Substitutions in a nanobody against a Phyllobacteriaceae plasmid stabilization protein

Target, the plasmid stabilization protein or one domain of it: MLVVTPRAARDLDDIHSYIAHDDPSAANDVMRRLVKALKMIAERPAIGRQGATGARRHEWSVPGLPYLIPYRVEAERVIILRVFHTARLRPLDWS

Starting nanobody: QVQLQESGGGLVQPGGSLRLSCAASGTIARMFSAGWYRQAPGKERELVASITSRSRTKYAESVEGRFTISRDNVKNTLYLQMNSLKPEDTAMYYCRDDVFDSWGQGTQVTVSS

Modelled complex:
Amino acid sequence: MLVVTPRAARDLDDIHSYIAHDDPSAANDVMRRLVKALKMIAERPAIGRQGATGARRHEWSVPGLPYLIPYRVEAERVIILRVFHTARLRPLDWS
Amino acid sequence: QVQLQESGGGLVQPGGSLRLSCAASGTIARMFSAGWYRQAPGKERELVASITSRSRTKYAESVEGRFTISRDNVKNTLYLQMNSLKPEDTAMYYCRDDVFDSWGQGTQVTVSS
């Protein structure tokens, strides 16, 4: 099961809104590609880089887009923590 | 892909009210940009109301002040509150998700004495 946290949902809203201000079609395209990445993470959660602590924390760099998706893997679900623009300073820990 | 299902249509007298619902389902069912459209017999489908990221709304001139679009991001549901209904509002009403260009099957609204 895939869970998108309220913070990650706001990140997605902010991404769409920012791009759509100048180019609504591009905003929709970026969102379709991000949703595809989220679905892929849900299907194959081992694809993301595991965090330095060895916790159930992972991150996935979206190919072809400047976004990083930190997530957590639980027994029956994958929890999307953020959708983060790679040009921003990355937090040391995603929890 | 987002699957959309409208409900809440029906027969109502002029001056009456209806509330349409559009439930989204799928792996990620959140609607970032969406709207309600309608098509009366013999007419082209027209935009009725839209809502985008950060809840900016737009309305067709013919419904402004009478209809209200809203969204529940927890339930992934889009609503259209229709007040002061007129016979010219009679149409099949459709929900659309702009991101995936997905449409529901529609719900009939009939305003008649």
């Amino acid at each position: 099961m895939l869970v998108v946290t309220p913070r990650a949902a706001r990140d997605l809203d902010d991404i769409h809104s920012y791009i759509a201000h100048d180019d609504p079609s591009a905003a929709n395209d970026v969102m379709r590609r991000l949703v595809k990445a989220l679905k892929m993470i849900a299907e194959r959660p081992a694809i993301g880089r595991q965090g330095a602590t060895g916790a159930r924390r992972h991150e996935w760099s979206v190919p072809g887009l400047p976004y990083l998706i930190p997530y957590r893997v639980e027994a029956e679900r994958v929890i999307i923590l953020r959708v983060f623009h790679t040009a921003r300073l990355r937090p040391l820990d995603w929890s | 892909q987002v699957q959309l299902q409208e409900s809440g249509g029906g027969l109502v007298q002029p001056g009456g009210s209806l509330r349409l619902s559009c439930a989204a389902s799928g792996t990620i069912a959140r609607m970032f940009s969406a709207g309600w459209y309608r098509q009366a017999p013999g007419k082209e489908r027209e935009l009725v109301a839209s809502i985008t990221s950060r809840s900016r709304t737009k309305y067709a001139e013919s419904v402004e002040g009478r209809f209200t679009i809203s969204r529940d991001n927890v339930k992934n549901t889009l609503y259209l509150q229709m007040n002061s209904l007129k016979p010219e509002d009679t149409a099949m009403y459709y929900c659309r998700d702009d991101v995936f260009d997905s449409w529901g099957q529609g719900t009939q609204v009939t305003v008649s004495s």

The site was a mostly helical surface with a short stretch of strand. It combined hydrophobic target residues (L2, L12, M31, V35, L38) with acidic ones (D13, D14) and basic ones (R32, K39). Numbering is sequential along each chain, not by an antibody scheme. All structures and effects on binding were computed, and none was measured. Each mutant was made from and compared with the reference, meaning the best design up to that point.

Mutant 1. F32T replaced a CDR1 phenylalanine that lay against target L12, D13, H16 and M31. Relative to the reference, the predicted interaction was weaker. Threonine still reached D13 and H16 but lost L12 and M31, probably being too short to cover the hydrophobic part of this patch.

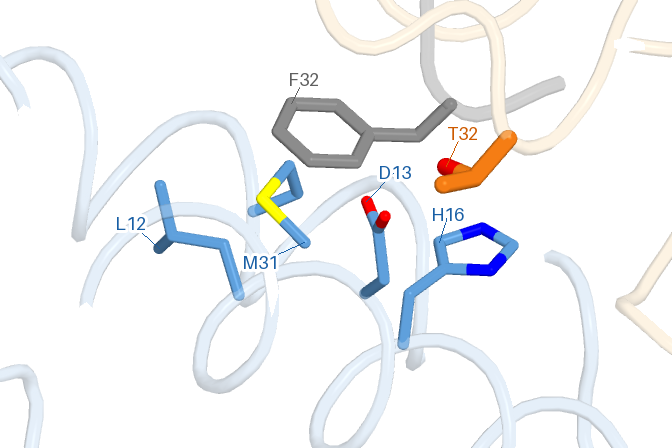
F32T beside target L12, D13, H16 and M31, with the old side chain gray, the new one orange and target residues blue. Only one of the repeated predictions is pictured each time, with dashes for its possible hydrogen bonds; a bond that most other predictions lack is treated as absent in the text.

Mutant 2. S33T added a methyl group to a CDR1 serine that only grazed target H16. With it, the binder was predicted to grip the target worse. Threonine grazed H16 in the same way, so the contacts did not explain the loss.

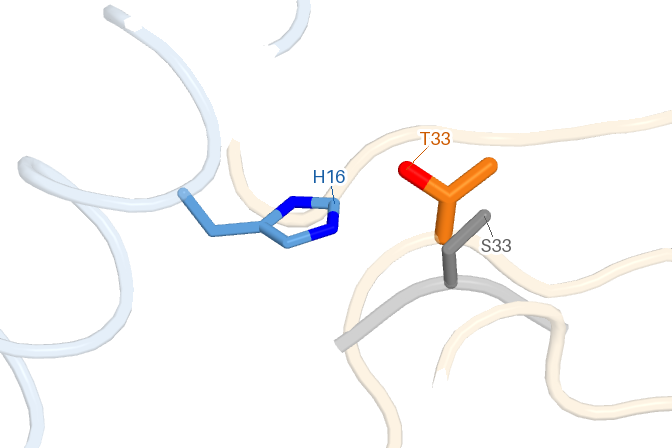
S33T beside target H16.

Mutant 3. R30N and A34V were made together in CDR1. R30 had rested on target A9 and formed a salt bridge with D13, while A34 had no stable contact. Following the pair, modelled binding was about as strong as before, and the reference was kept. N30 hydrogen-bonded to target D13 and the A9 backbone, which may have stood in for the salt bridge. V34 stayed off the target.

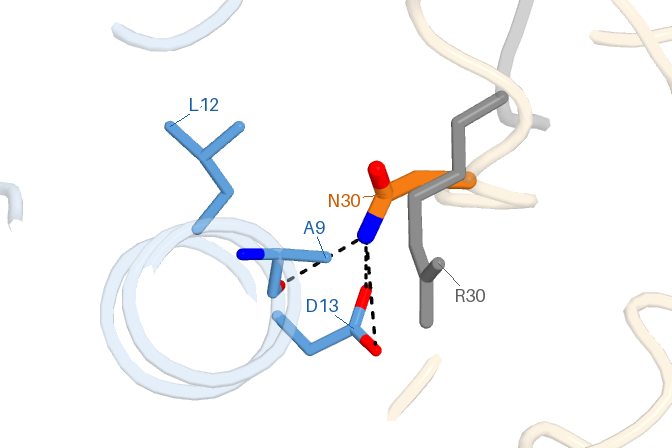
R30N beside target A9, L12 and D13.

Mutant 4. F32K and S33Y changed neighboring CDR1 residues, the ring on target L12, D13, H16 and M31 and the serine at the edge of H16. Against the reference, predicted binding was far weaker. No reliable bound structure emerged. A charge on the hydrophobic patch or crowding by tyrosine could have been responsible.

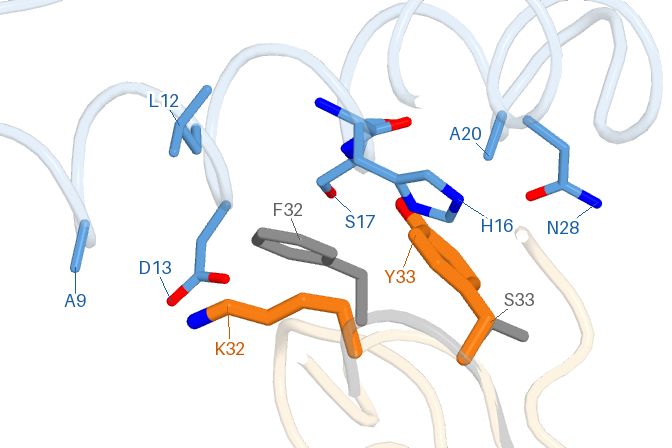
F32K and S33Y, laid onto the reference's pose, near target L12, D13, H16 and N28.

Mutant 5. D98S altered a CDR3 aspartate that met target N28 through a backbone hydrogen bond. The mutant was expected to bind more weakly than the reference. Serine kept that bond, leaving no explanation in the contacts, though the acid may have helped shape the loop.

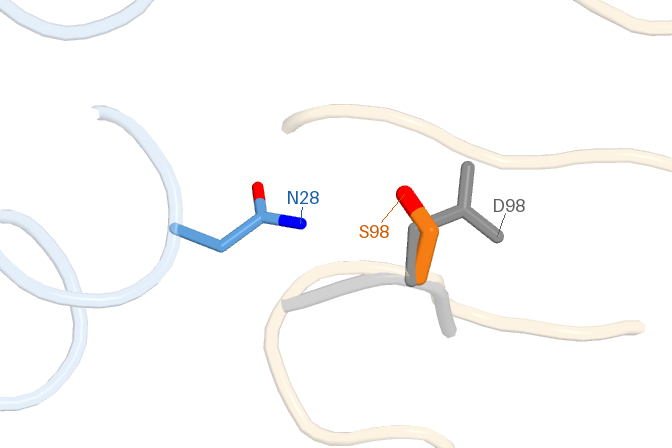
D98S beside target N28.

Mutant 6. A34V was made alone, at the CDR1 alanine with no stable target contact. Predicted binding worsened. Valine made no contact either, but binder I28 lost target L38 and binder F100 lost target R32, while binder D98 gained a backbone hydrogen bond to R32. The extra bulk probably shifted the loops. In hindsight, R30N may have offset this cost in mutant 3.

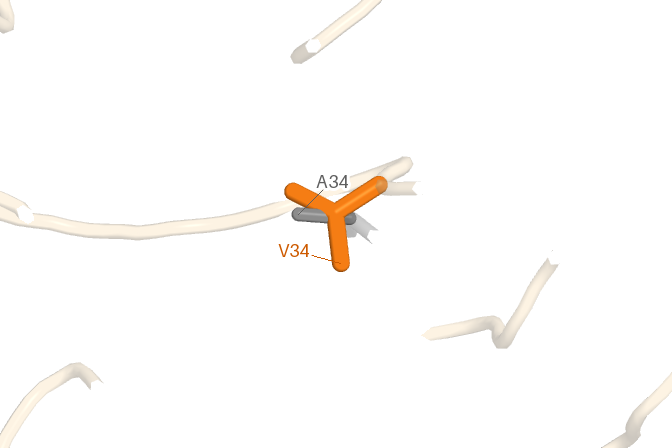
A34V, with no target residue close enough to be drawn.

Mutant 7. T27D and F32K changed the CDR1 threonine resting on target K39 and the phenylalanine on target L12, D13, H16 and M31. Relative to the reference, the computed interaction was far weaker. The complex could not be modelled with confidence. F32K was shared with mutant 4, which cast suspicion on a lysine at this largely hydrophobic spot, although it was never tested alone.

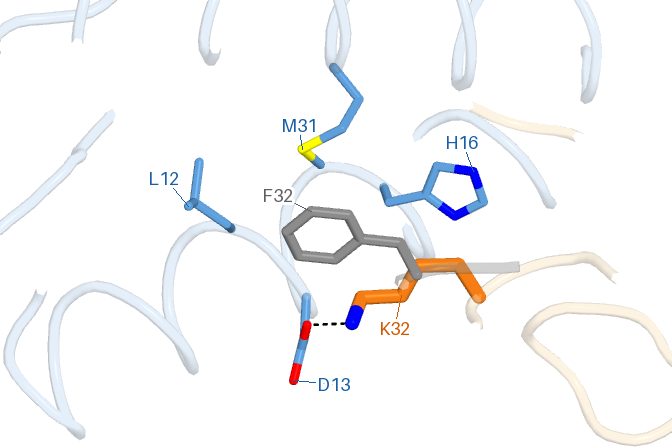
F32K beside target L12, D13, H16 and M31.

Mutant 8. R30D and R54L replaced two arginines. R30 in CDR1 had paired with target D13, and R54 in CDR2 had paired with target D14 and hydrogen-bonded to S17. With both substitutions, the predicted grip was far worse. No dependable pose was found. The likely cause was the removal of positive charge facing the acidic patch, compounded by placing an aspartate near target D13.

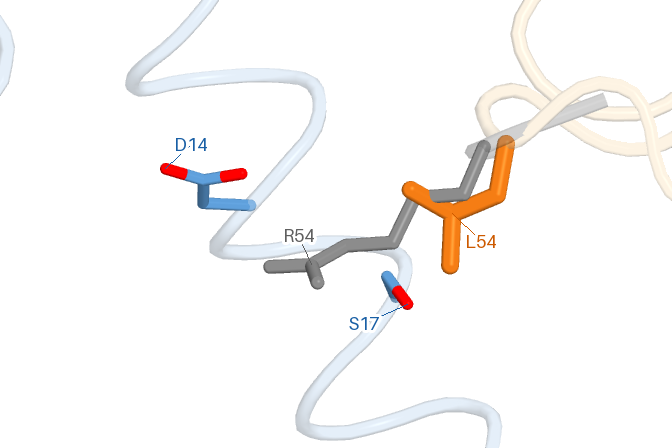
R54L, laid onto the reference's pose, beside target D14 and S17.

Mutant 9. R30K and F32H altered the CDR1 arginine on target A9 and D13 and the phenylalanine on target L12, D13, H16 and M31. Following these, the binder was predicted to bind more weakly. H32 kept the ring's contacts and added a hydrogen bond to D13, but K30 lost the salt bridge and only brushed A9. Positive charge alone evidently did not preserve that bridge, and the more polar ring may also have suited L12 and M31 less well.

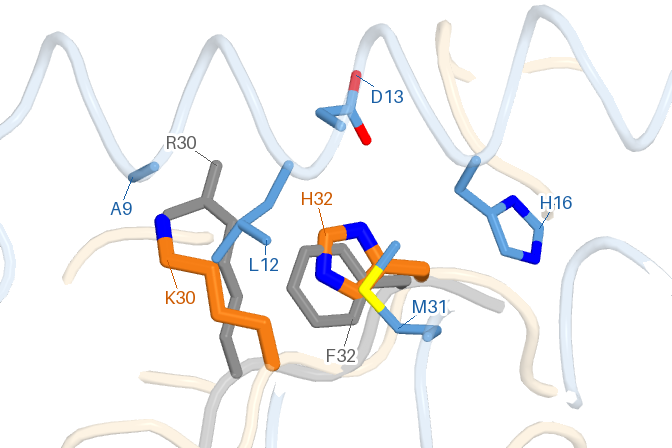
R30K and F32H beside target A9, L12, D13, H16 and M31.

Mutant 10. R30N was combined with F100W in CDR3. R30 had contacted target A9 and D13, and F100 had lain against target R32 and V35. Mutant and reference were about equivalent in predicted binding, so neither substitution was kept. N30 again hydrogen-bonded to D13 and the A9 backbone, while W100 touched only V35. Binder S33 and D98 gained hydrogen bonds as binder I28 lost target L2 and L38, so gains and losses may have cancelled.

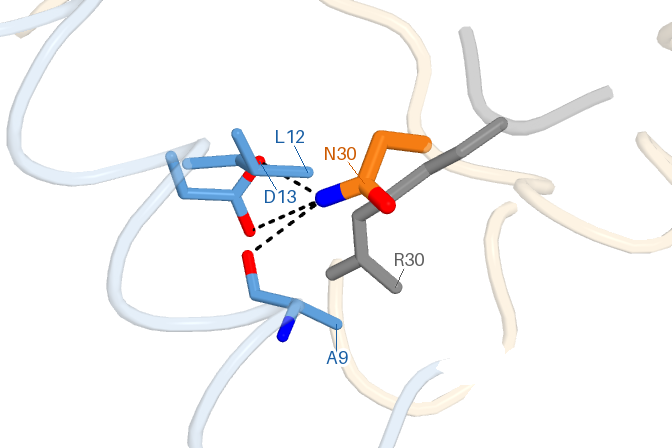
R30N beside target A9, L12 and D13.

Mutant 11. F100E put an acid in place of the CDR3 ring on target R32 and V35. This mutant was expected to bind more tightly, and it became the reference. E100 gave up the ring's packing and formed a salt bridge with target K39. Binder S53 gained a hydrogen bond to target D13, and binder D98 a backbone one to target R32. A negative charge apparently suited this basic end of the site better than an aromatic ring.

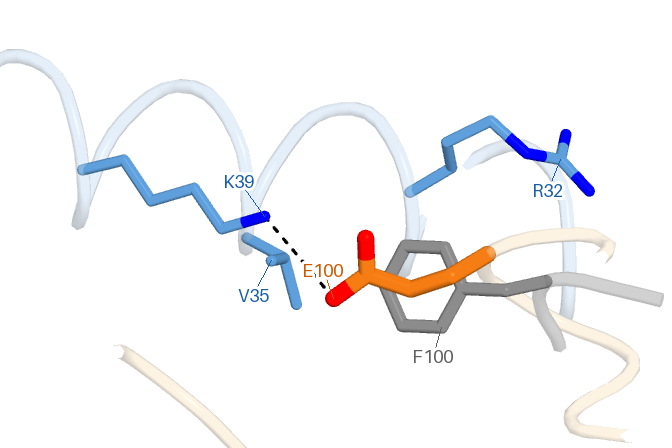
F100E beside target R32, V35 and K39.

Mutant 12. I28V shortened a CDR1 residue lying on target L2, V35 and L38, and D101E lengthened a CDR3 acid with no stable contact. Predicted binding improved, and both were carried into the new reference. V28 kept V35 and L38 but lost L2. E101 lay along target R32 and formed a salt bridge with it. The longer reach of glutamate was a plausible source of the gain, but the pair was not separated.

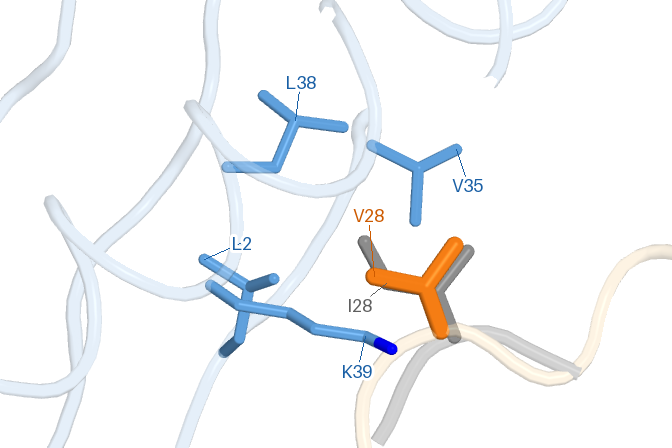
I28V beside target L2, V35, L38 and K39.

Mutant 13. F32M changed the CDR1 ring on target L12, H16 and M31. V99T changed a CDR3 valine that sat against target N28, M31 and R32, with a backbone hydrogen bond to R32. Relative to the reference, the modelled interaction was far weaker. The binder could not be placed reliably. Both residues had covered target M31, so exchanging a ring for a flexible chain and a methyl for a hydroxyl may have loosened the center of the interface.

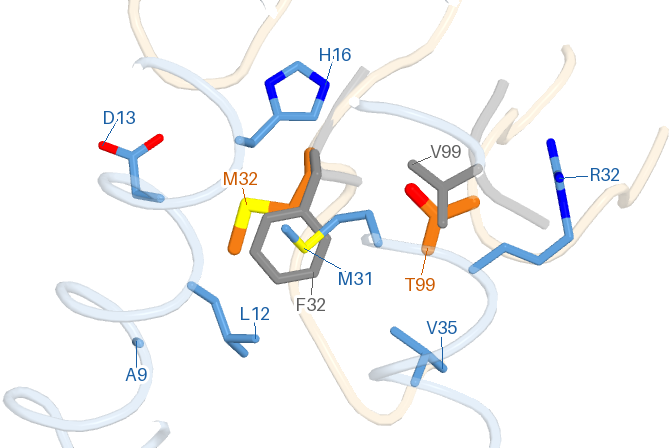
F32M and V99T near target L12, H16, M31 and R32.

Mutant 14. S33V altered the CDR1 serine skimming target H16 and N28, and E100K reversed the CDR3 charge paired with target K39. With these, the binder was predicted to grip far worse. V33 settled against H16, while binder F32 lost its contact there. K100 made no salt bridge and only grazed target V35. Repulsion from target K39 and R32 was likely, though valine may have contributed by displacing the ring.

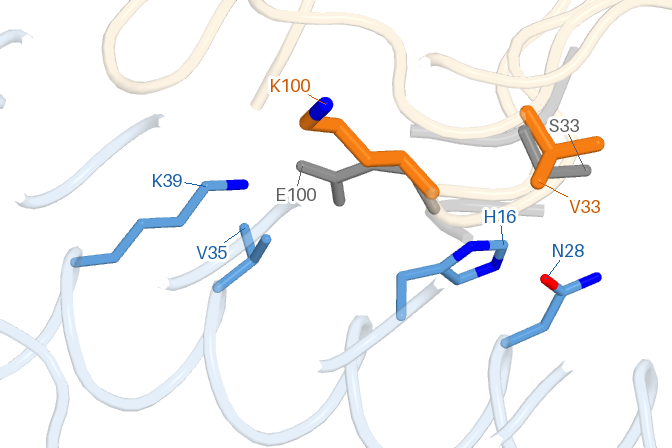
S33V and E100K near target H16, N28, V35 and K39.

Mutant 15. V28I restored the original CDR1 isoleucine where valine touched target V35 and L38, and E100T removed the CDR3 acid paired with target K39. Following the pair, computed binding was far weaker. I28 regained target L2, but T100 had no lasting contact. Since isoleucine had been present in mutant 11, the missing salt bridge was the more likely cause.

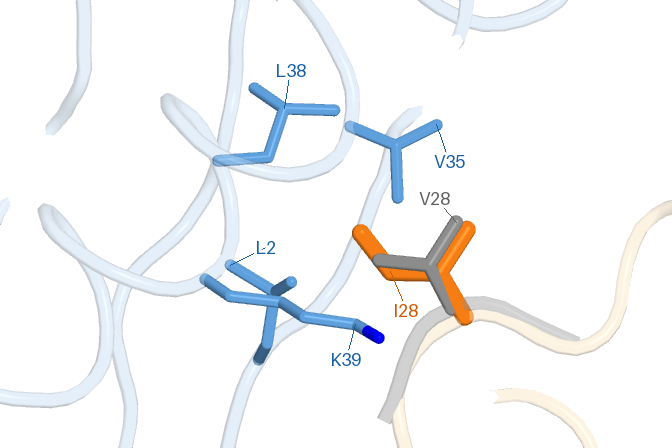
V28I beside target L2, V35, L38 and K39.

Mutant 16. A29V and R30I changed a CDR1 alanine with no stable contact and the arginine paired with target D13. Against the reference, predicted binding was weaker. V29 remained off the target, and I30 touched target V4 instead of D13. Binder S53 and R54 also lost their contacts with D13. The new hydrophobic contact probably did not repay the loss of polar partners for this acid.

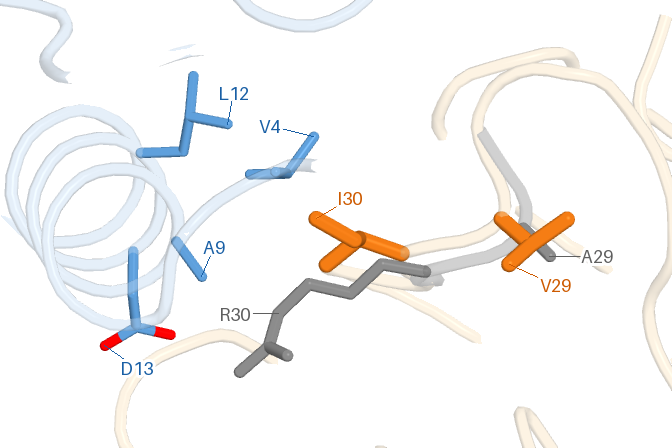
A29V and R30I near target V4, A9, L12 and D13.

Mutant 17. R54L replaced the CDR2 arginine that lay on target D13 and paired with D14. D98P replaced the CDR3 aspartate whose backbone hydrogen-bonded to target R32. The mutant was expected to bind far more weakly than the reference. L54 touched only target S17, while P98 kept the backbone bond and rested on target N28. Losing the D14 salt bridge probably mattered, but position 98 had also tolerated serine poorly, so either substitution could have contributed.

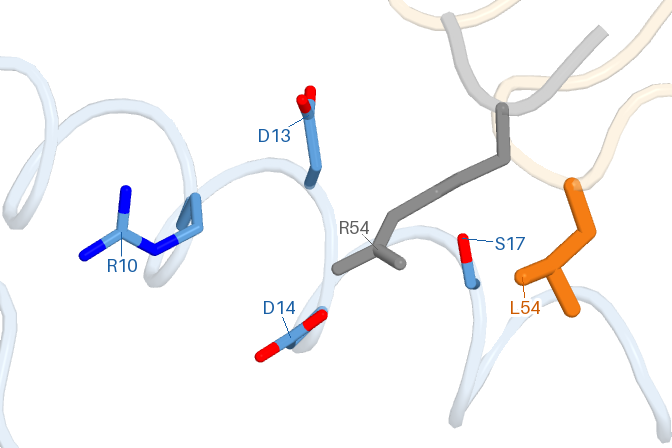
R54L beside target R10, D13, D14 and S17.

Mutant 18. V28Y enlarged the CDR1 valine on target V35 and L38, and T52V changed a CDR2 threonine that just reached target H16. Predicted binding improved, and this mutant became the reference. Y28 spread across target L2, V4, L12, V35 and L38, and V52 met target P24. Binder F32 regained target D13, while binder S53 lost its hydrogen bond to it. Wider hydrophobic coverage was the likely benefit, with the share of each substitution unknown.

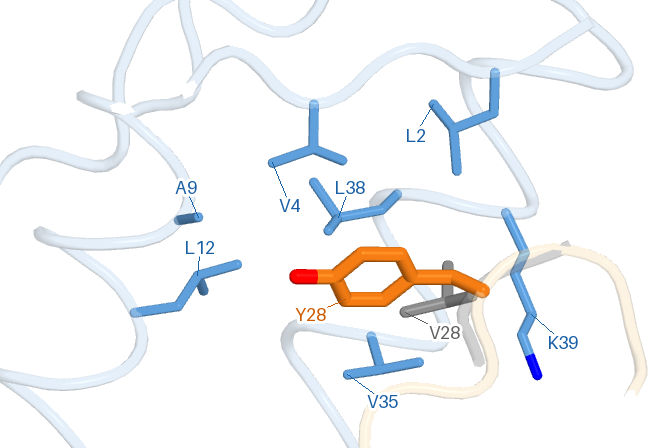
V28Y beside target L2, V4, L12, V35 and L38.

Mutant 18 was the best design overall, carrying I28Y, T52V, F100E and D101E relative to the start. Its interface was modelled with confidence, and its predicted binding was far stronger than that of the starting nanobody.

Final nanobody: QVQLQESGGGLVQPGGSLRLSCAASGTYARMFSAGWYRQAPGKERELVASIVSRSRTKYAESVEGRFTISRDNVKNTLYLQMNSLKPEDTAMYYCRDDVEESWGQGTQVTVSS

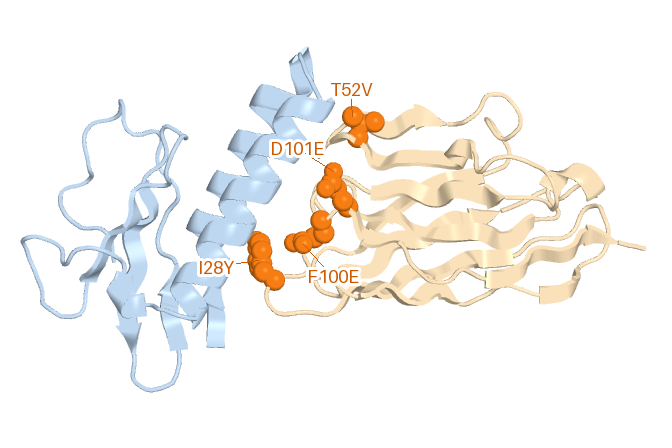
The whole final complex, with the target pale blue, the binder pale orange and the side chains that differ from the start as orange spheres.

For this target, the predictions favored a hydrophobic center flanked by matching charges. In the center, they favored phenylalanine at binder position 32 over target L12, H16 and M31, with valine at 99 also covering M31. Tyrosine at binder 28, filling the patch from target L2 and V4 to L38, was favored together with valine at 52 on target P24.

At the basic flank, the predictions favored glutamate at binder 100 for target K39, the one gain traced to a single substitution, and glutamate at 101 for target R32. At the acidic flank, they favored arginine at binder 54 for target D14 and a polar partner at 30 for target D13. Arginine filled that role, and asparagine appeared tolerable in the pairs tested.

The predictions disfavored smaller, more polar or flexible residues at binder 32, loss of the acid at 98 or 100, and charges matching those of the facing target patch, although much of this evidence came from paired substitutions. They also disfavored added bulk at binder 33 and 34, even though those positions made little or no contact with the target.